Researcher: The target is a DUF4426 domain-containing protein from Rhizobiaceae: MRAVTTGLAILLLAASSPVHAAERLYCAAADEVLRLSIESDISASDKGKLVNFRGVVGIKDEKVPPAFRHLRFDTPVLAQQSMNDQELRLQLSSHLQDKQLVGSFELTIFVTSTRKNERFQGNYDIRISTSPDNKTPRDIVLSHGASVVCDLH

The starting binder is this nanobody, numbered sequentially like the target: QVQLQESGGGLVQPGGSLRLSCAASGFTLSVYGMSWVRQAPGEGREWVSYINPFGSRIYYADSVKGRFTIARDNVKNTLYLLMDSLKSDDTAVYYCARQNSLFIFTDFRGNADVWGQGTQVTVSS

Backbone model:
């Protein structure tokens, strides 16, 4: 019987040490309608899956209810992602609620790169809809698209 | 109106500690990267620390690394600088600044667009 240890199996459980180097993603926009920041780590072990995904958006448009003007979101909001050397696509979707006020938040990002500087450029599209309650049909209170830039390192 | 107001400065002996606060009004702190910058008498401004909107990326100048801690409290809309092991070289007016840069990793020392009025820190023996 060798003094082999299942302790190696403890394994990557030792949780105190990340075992992979991941690239990082940042996306940002700032214009007359909103300020957007997104960051994420990129998992090398899971073929570019975004992990620790986070975002914030501050909306300046007064047609959006105050309760929905400052949104923070993370990985559950990321509905779809695709990424390769030439392009990055993100689709975010979330339910919004403040007391009786309900709504939806949709954000898409589509950017492309030439590989020269690890910079991607393109557009975001945001849509926010609201209703005073769960019974009234929702109205679109913001539908806007503008420039966004992403860096991949 | 958009404003930053620092407080918490004072006179302290070498090796002492201080906590600076920076209260933001007129805007939501959580959507901006924020910096601390200091200026000693007769000298230029020296960048001290940066924290991104998420609190997940934090950078320090080599001169303060290991002694200073930047933090943010989005509920109170306030930025902090905890300063430990203070030295006479830390004597300066400390400013908080709102960063206008779009990119966190490559331009976190970029142009600030809102500045506080500053709070004096004096480390004297």
């Amino acid at each position: 019987m060798r003094a082999v240890t299942t302790g190696l199996a403890i394994l990557l459980l030792a949780a105190s040490s990340p075992v992979h180097a991941a690239e990082r993603l940042y996306c940002a926009a700032a214009d007359e309608v909103l300020r957007l920041s997104i960051e994420s780590d990129i998992s090398a072990s899971d073929k570019g899956k975004l992990v620790n995904f986070r975002g914030v958006v501050g909306i300046k448009d007064e047609k959006v209810p105050p309760a929905f003007r400052h949104l923070r979101f993370d990985t559950p909001v990321l509905a779809q992602q695709s990424m390769n050397d030439q392009e990055l696509r993100l689709q975010l979707s979330s339910h919004l609620q403040d007391k009786q006020l309900v709504g939806s938040f949709e954000l898409t990002i589509f950017v492309t790169s030439t590989r020269k500087n690890e910079r991607f450029q393109g557009n975001y599209d945001i849509r926010i809809s609201t209703s005073p309650d769960n019974k009234t049909p929702r109205d679109i209170v913001l539908s806007h698209g503008a420039s966004v830039v992403c860096d991949l390192h | 109106q958009v404003q930053l107001q620092e407080s918490g400065g004072g006179l302290v002996q070498p090796g002492g500690s201080l906590r600076l606060s920076c209260a933001a009004s007129g805007f939501t702190l959580s959507v901006y990267g924020m910096s601390w910058v200091r200026q000693a008498p007769g000298e230029g401004r020296e960048w001290v620390s940066y924290i991104n909107p998420f609190g997940s990326r934090i950078y320090y100048a080599d001169s303060v690394k290991g002694r200073f801690t930047i933090a943010r409290d989005n509920v109170k809309n306030t930025l902090y600088l905890l300063m430990d092991s203070l030295k006479s070289d830390d004597t300066a007016v400390y400013y908080c600044a709102r960063q206008n840069s779009l990119f966190i990793f490559t331009d976190f020392r970029g142009n600030a667009d809102v500045w506080g009025q500053g709070t004096q820190v004096t480390v004297s023996s």

Modeller: All structures and outcomes here are computed predictions, with nothing measured in a lab.

Researcher: True or false: with the swaps Y32F, N52F and L102E, the binder is predicted to bind less tightly than the starting sequence.

Modeller: True, far less tightly, so the start remains the parent sequence. There, binder Tyr32 rests against target Arg35, binder Asn52 hydrogen-bonds to target Glu39, and binder Leu102 touches target Ala28. The variant has no reliable pose. Phenylalanine cannot make asparagine's side-chain hydrogen bond, and glutamate may dislike a nonpolar neighbour, but the effects cannot be separated.

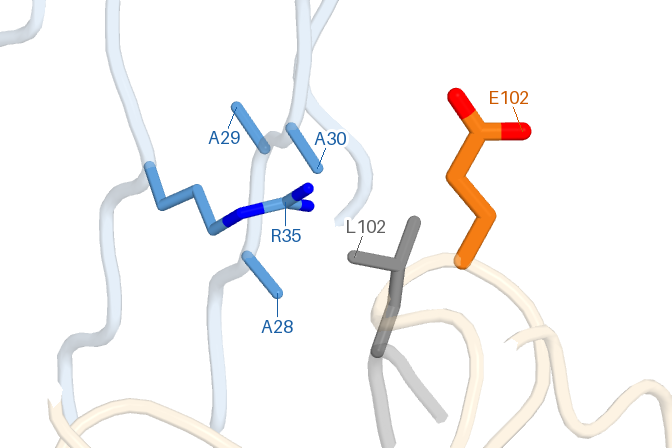
L102E, with the old side chain gray, the new one orange, and target Ala28, Ala29, Ala30 and Arg35 blue. Each close-up shows one of several predicted models, with close polar atoms joined by dashes; the text goes by what most predictions agree on, which may be fewer bonds.

Researcher: How do you rate L102I, F105M and T106S for predicted binding?

Modeller: Neutral, most likely, and the parent sequence stays. Binder position 102 shifts from target Ala28 to Ala30, while 105 leaves target Arg24 and Tyr26 for His153. Binder 106 loses a faint touch on target His153, and binder Phe103 lets go of target Cys150. The exchanges seem roughly to balance.

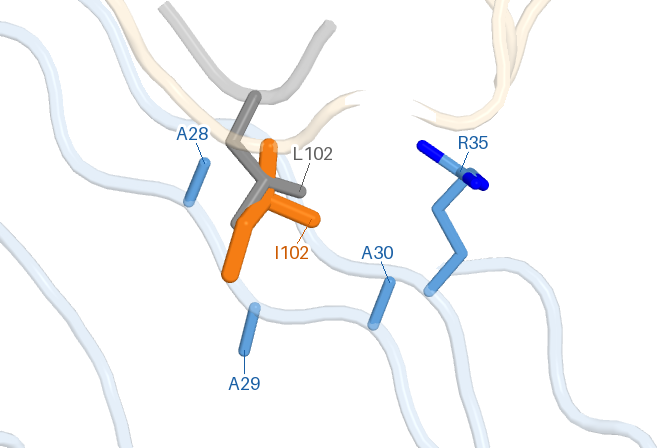
L102I beside target Ala28, Ala29, Ala30 and Arg35.

Researcher: What is the expected affinity change for L102Y with I104M?

Modeller: A decrease, so neither is kept. Binder Leu102 and Ile104 lie against target Ala28 and Tyr26 respectively, along one strand. A bulky ring and a more flexible chain may fit that surface less well, though the variant's placement is too uncertain to tell.

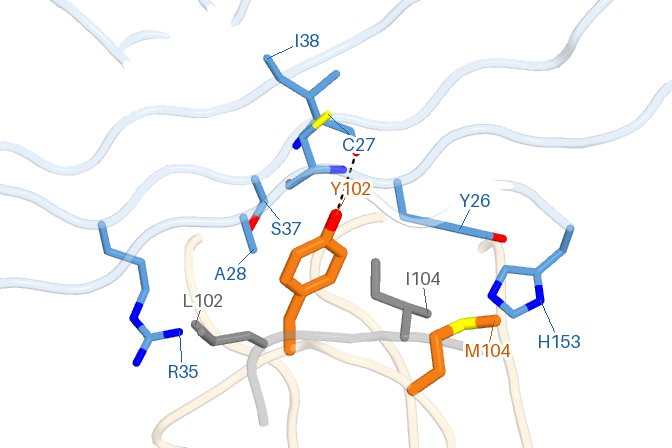
L102Y and I104M with target residues including Tyr26, Ala28 and Arg35.

Researcher: Can V31H with L102V be regarded as beneficial for engaging the target?

Modeller: No, the pair is predicted to be detrimental and is dropped. Binder Val31 touches target Val56 and makes a backbone hydrogen bond to target Arg35. Polar histidine may suit that spot poorly, and valine at binder 102 has less reach toward target Ala28. No dependable pose is available to check either idea.

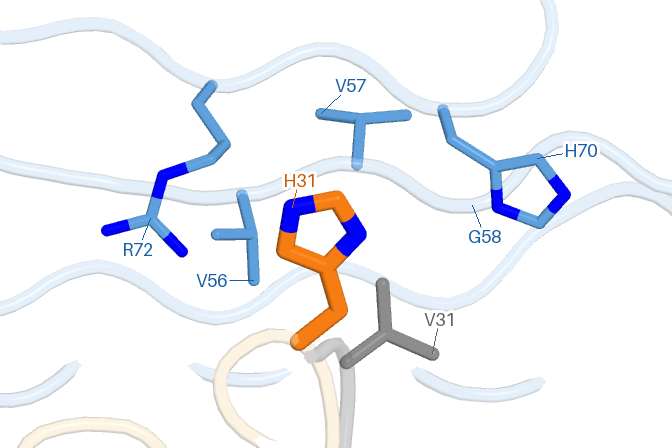
V31H near target Val56, Val57, Gly58, His70 and Arg72.

Researcher: True or false: F54H with F103W is predicted to bind less tightly than the parent sequence.

Modeller: True, and the step is discarded. Binder Phe54 spans two target strands, Ser37 to Glu39 and Arg54 to Val56, while binder Phe103 meets target Arg119 and Val149 to Asp151. The variant cannot be placed with confidence. Smaller, more polar histidine may cover the first patch poorly, but this step alone cannot assign blame.

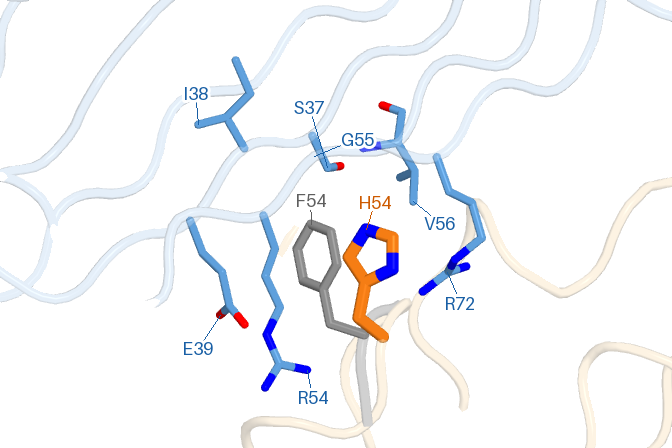
F54H laid onto the earlier design's pose, with target Ser37 to Glu39 and Arg54 to Val56.

Researcher: Rate R57Y with T106L as a change to binding.

Modeller: Most likely neutral in the predictions, so neither carries forward. Binder Arg57 has a salt bridge to target Asp41 and a hydrogen bond to target Tyr26, but sits near the target's positive Arg24. Neither new residue makes steady contact, and binder Asn52 loses its bond to target Glu39. Relief of charge repulsion may offset those losses.

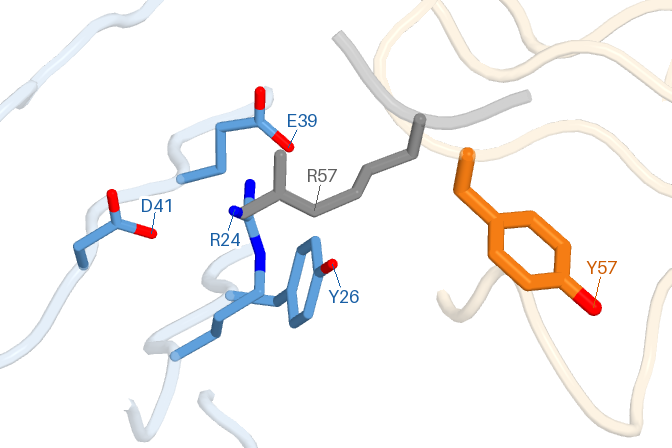
R57Y with target Arg24, Tyr26, Glu39 and Asp41.

Researcher: What affinity change is expected from Y32V and F103V?

Modeller: A decrease, leaving the parent sequence unchanged. Both swaps replace an aromatic ring with a short branched chain, one at target Arg35 and the other around target Arg119 and Val149. Lost packing area is a plausible cause, although the new contacts are unresolved.

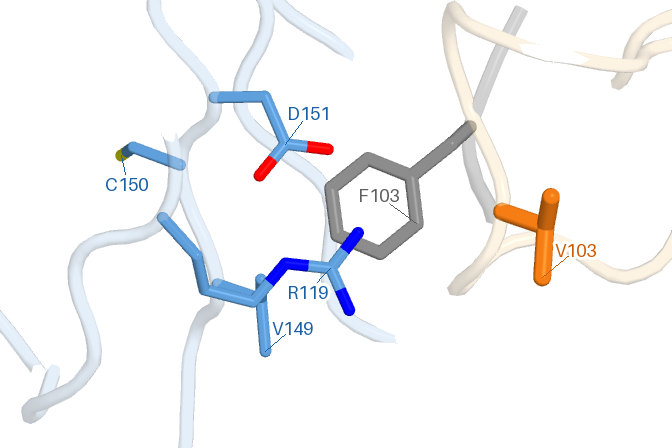
F103V beside target Arg119, Val149, Cys150 and Asp151.

Researcher: Can Y32V, Q99Y and F105L together be considered beneficial?

Modeller: No, they are modelled as detrimental and set aside. Binder Tyr32 leans on target Arg35, which binder Gln99 only grazes, and binder Phe105 lies against target Arg24 and Tyr26. No trustworthy pose emerges. Y32V is shared with the previous step, which casts suspicion on it without isolating it.

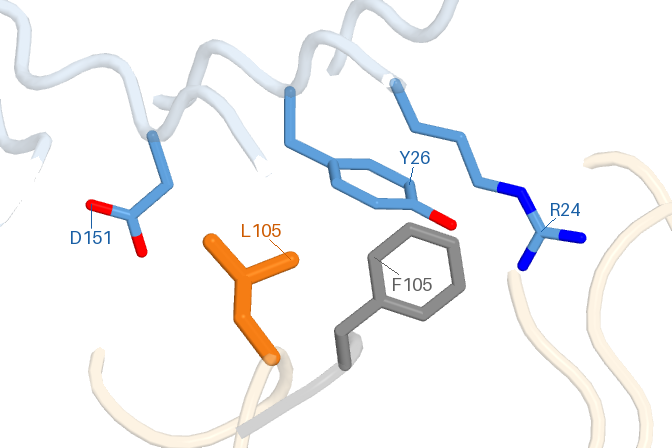
F105L laid onto the earlier design's pose, with target Arg24, Tyr26 and Asp151.

Researcher: True or false: V31L with F103W is expected to weaken binding.

Modeller: False; predicted binding is tighter, and this becomes the parent sequence. Binder Leu31 keeps the backbone bond to target Arg35 and extends from target Val56 to Val57 and Gly58. Binder Trp103 holds target Arg119 and Val149 but gives up Cys150 and Asp151. Packing also lapses between binder Thr28 and target His70, and between binder Arg57 and target Arg24. Leucine's longer reach may explain the gain, though the swaps come together. Since tryptophan is acceptable here, F54H looks the likelier cause of the earlier decline.

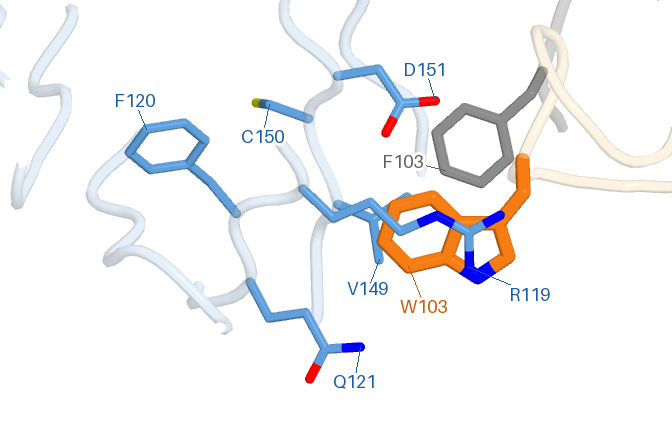
F103W with target residues including Arg119, Val149, Cys150 and Asp151.

Researcher: How do Y32R and W103L rate on that new background?

Modeller: Most likely very harmful to predicted binding, so both are dropped. Arginine would bring a positive charge near target Arg35, and leucine offers target Arg119 and Val149 less surface than tryptophan. These are inferences from the parent sequence, since the variant finds no convincing position.

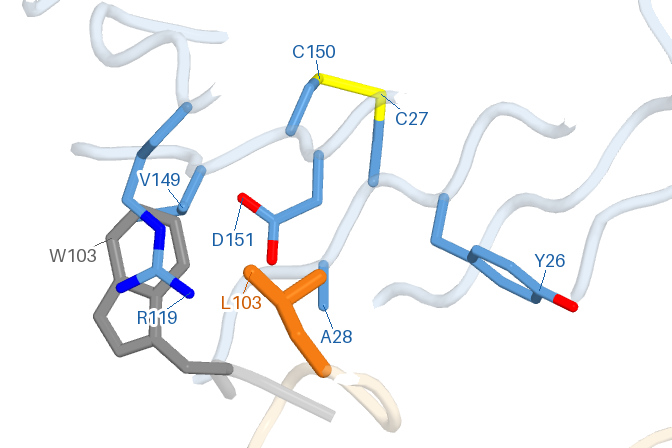
W103L with target residues including Tyr26, Ala28, Arg119 and Val149.

Researcher: What is the expected affinity change for T28H, N100Y and F105Y?

Modeller: An increase, and all three join the parent sequence. Binder His28 keeps threonine's hydrogen bond to target His70 and adds packing against it. Binder 100 still bonds to target Arg35, with tyrosine making a backbone hydrogen bond. Binder 105 moves from target Tyr26 and Asp151 to Arg119. Target His70 also gains a hydrogen bond from binder Ser30 and contact with binder Leu31. A closer fit of the binder's CDR1 loop may be what helps, but no single swap earns the credit.

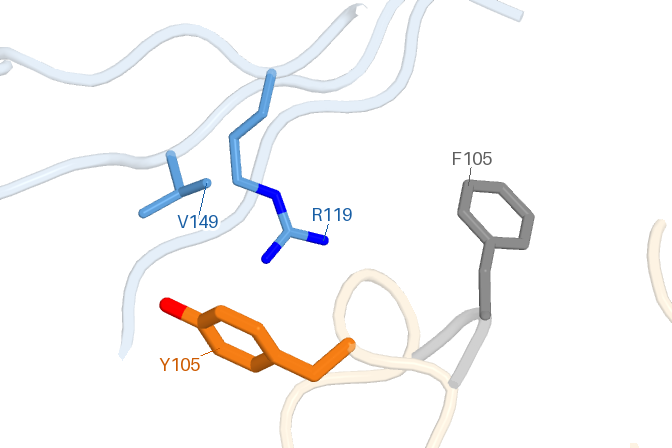
F105Y with target Arg119 and Val149, the old binder laid onto the new pose.

Researcher: Can S30L with F54Y be regarded as helpful for engagement?

Modeller: No, the prediction is strongly detrimental, and neither stays. Leucine lacks the hydroxyl of binder Ser30, which hydrogen-bonds to target His70. Tyrosine adds a hydroxyl to a ring already lying across target Ser37 to Glu39 and Arg54 to Val56, where room may be short. With the pose uncertain, either could be responsible.

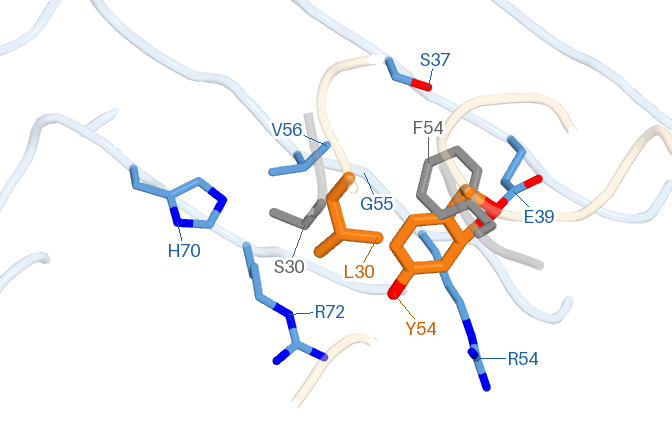
F54Y and S30L with target residues including Ser37, Glu39, Val56 and His70.

Researcher: True or false: Y32A with F54L binds less tightly in the predictions.

Modeller: True, by a wide margin, so the parent sequence stands. Alanine removes the ring that meets target Arg35, and leucine replaces the flat face covering the strands around target Ser37 and Gly55. The variant has no clear docking position, but the result fits a need for aromatic packing at one or both sites.

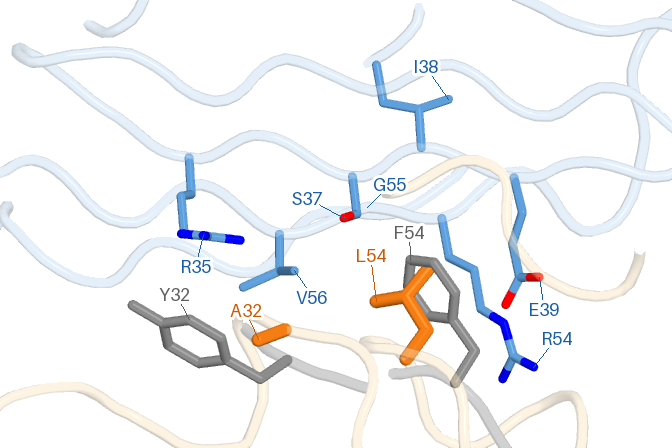
F54L and Y32A with target Arg35, Ser37 to Glu39 and Arg54 to Val56.

Researcher: Rate S30E together with L102P.

Modeller: Beneficial to predicted binding, most likely, and both are carried forward. Binder Glu30 retains the hydrogen bond to target His70, lies against target Val56, His70 and Arg72, and forms a salt bridge with that arginine. Binder Pro102 touches only target Ala28, where leucine in the parent sequence spans Ala28 to Ala30. Elsewhere, binder Pro53 meets target Ser37, binder Phe54 reaches target Tyr26, and binder Arg57 pairs with target Asp151, while binder Tyr105 leaves target Arg119. The charge pairs may help, and proline may stiffen the CDR3 loop, but their shares are unknown.

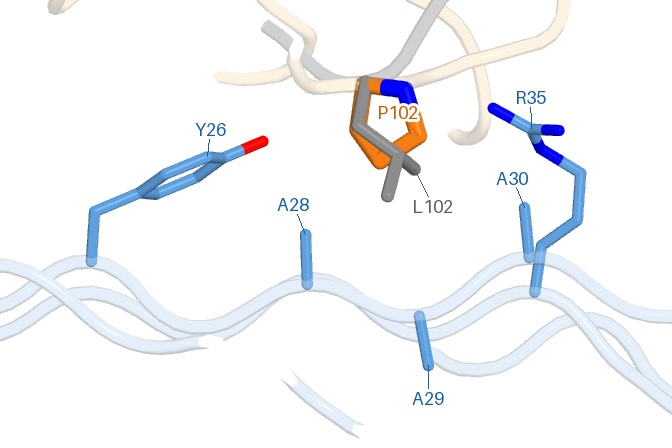
L102P beside target Tyr26, Ala28, Ala29, Ala30 and Arg35.

Researcher: What should happen to affinity with L31N, P53I and F54R?

Modeller: A large decrease is predicted, and the step is rejected. Asparagine puts a polar group where binder Leu31 covers target Val56 to Gly58, and isoleucine replaces the rigid proline against target Ser37. Arginine at binder 54 would approach the target's own Arg54. Lost nonpolar packing and repulsion are both plausible, though no credible pose confirms them.

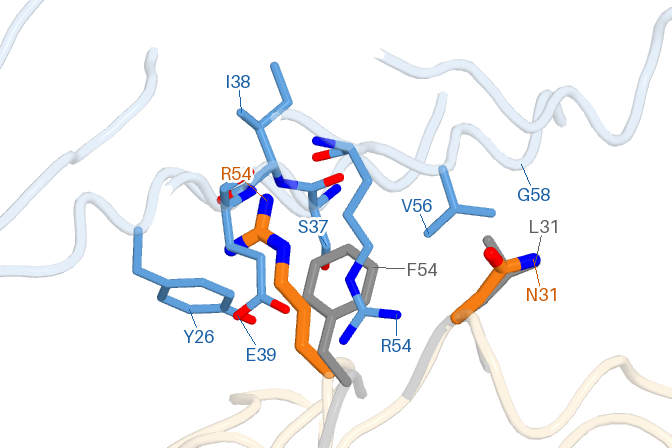
F54R and L31N laid onto the earlier design's pose, with target residues including Glu39, Arg54, Val56 and Gly58.

Researcher: Can N52Y with Y100W be regarded as beneficial?

Modeller: No, it is computed to be highly detrimental and is not kept. In the parent sequence, binder Asn52 only brushes target Tyr26, while binder Tyr100 touches target Ala30 and makes a backbone bond to target Arg35. Larger rings might crowd the interface, but the variant's position is unsettled and these contacts do not explain so large a loss.

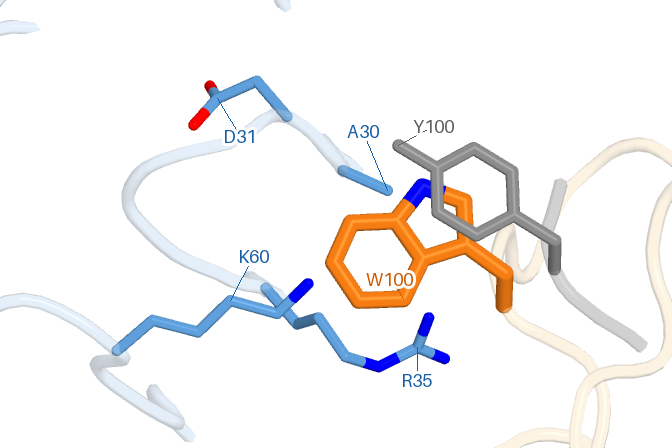
Y100W near target Ala30, Asp31, Arg35 and Lys60.

Researcher: Which design comes out best overall?

Modeller: The one carrying T28H, S30E, V31L, N100Y, L102P, F103W and F105Y, which has a confidently modelled interface and is predicted to bind far better than the start: QVQLQESGGGLVQPGGSLRLSCAASGFHLELYGMSWVRQAPGEGREWVSYINPFGSRIYYADSVKGRFTIARDNVKNTLYLLMDSLKSDDTAVYYCARQYSPWIYTDFRGNADVWGQGTQVTVSS

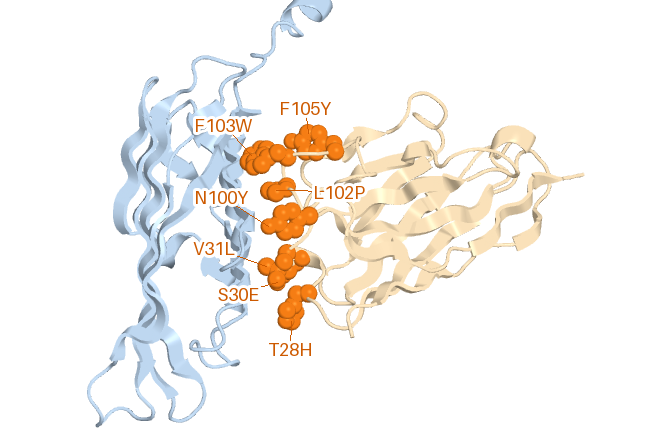
The whole final complex, with the target pale blue, the binder pale orange and side chains that differ from the start as orange spheres.

Researcher: What does this target want from a binder?

Modeller: The predictions favor nonpolar and aromatic cover over its strands, supported by matched charges, though every swap comes in combination. In binder CDR1, they favor His28 against target His70, acidic Glu30 at target Arg72, hydrophobic Leu31 over target Val56 to Gly58, and Tyr32 on target Arg35.

In CDR2, binder Phe54 makes the broadest contact, with binder Ser56 hydrogen-bonding to target Glu39 and binder Arg57 pairing with target Asp151. In CDR3, the predictions favor binder Tyr100 with its backbone bond to target Arg35, compact Pro102 on target Ala28, and a large aromatic at 103, where tryptophan ends up against target Tyr26, Ala28, Val149 and Asp151. Binder positions 57, 105 and 106 appear more tolerant.

They disfavor every combination that replaces binder Tyr32 or Phe54, even conservatively. The same holds for those with polar residues at binder 31, aromatics at 52, glutamate, tyrosine or valine at 102, or smaller aliphatic chains at 103.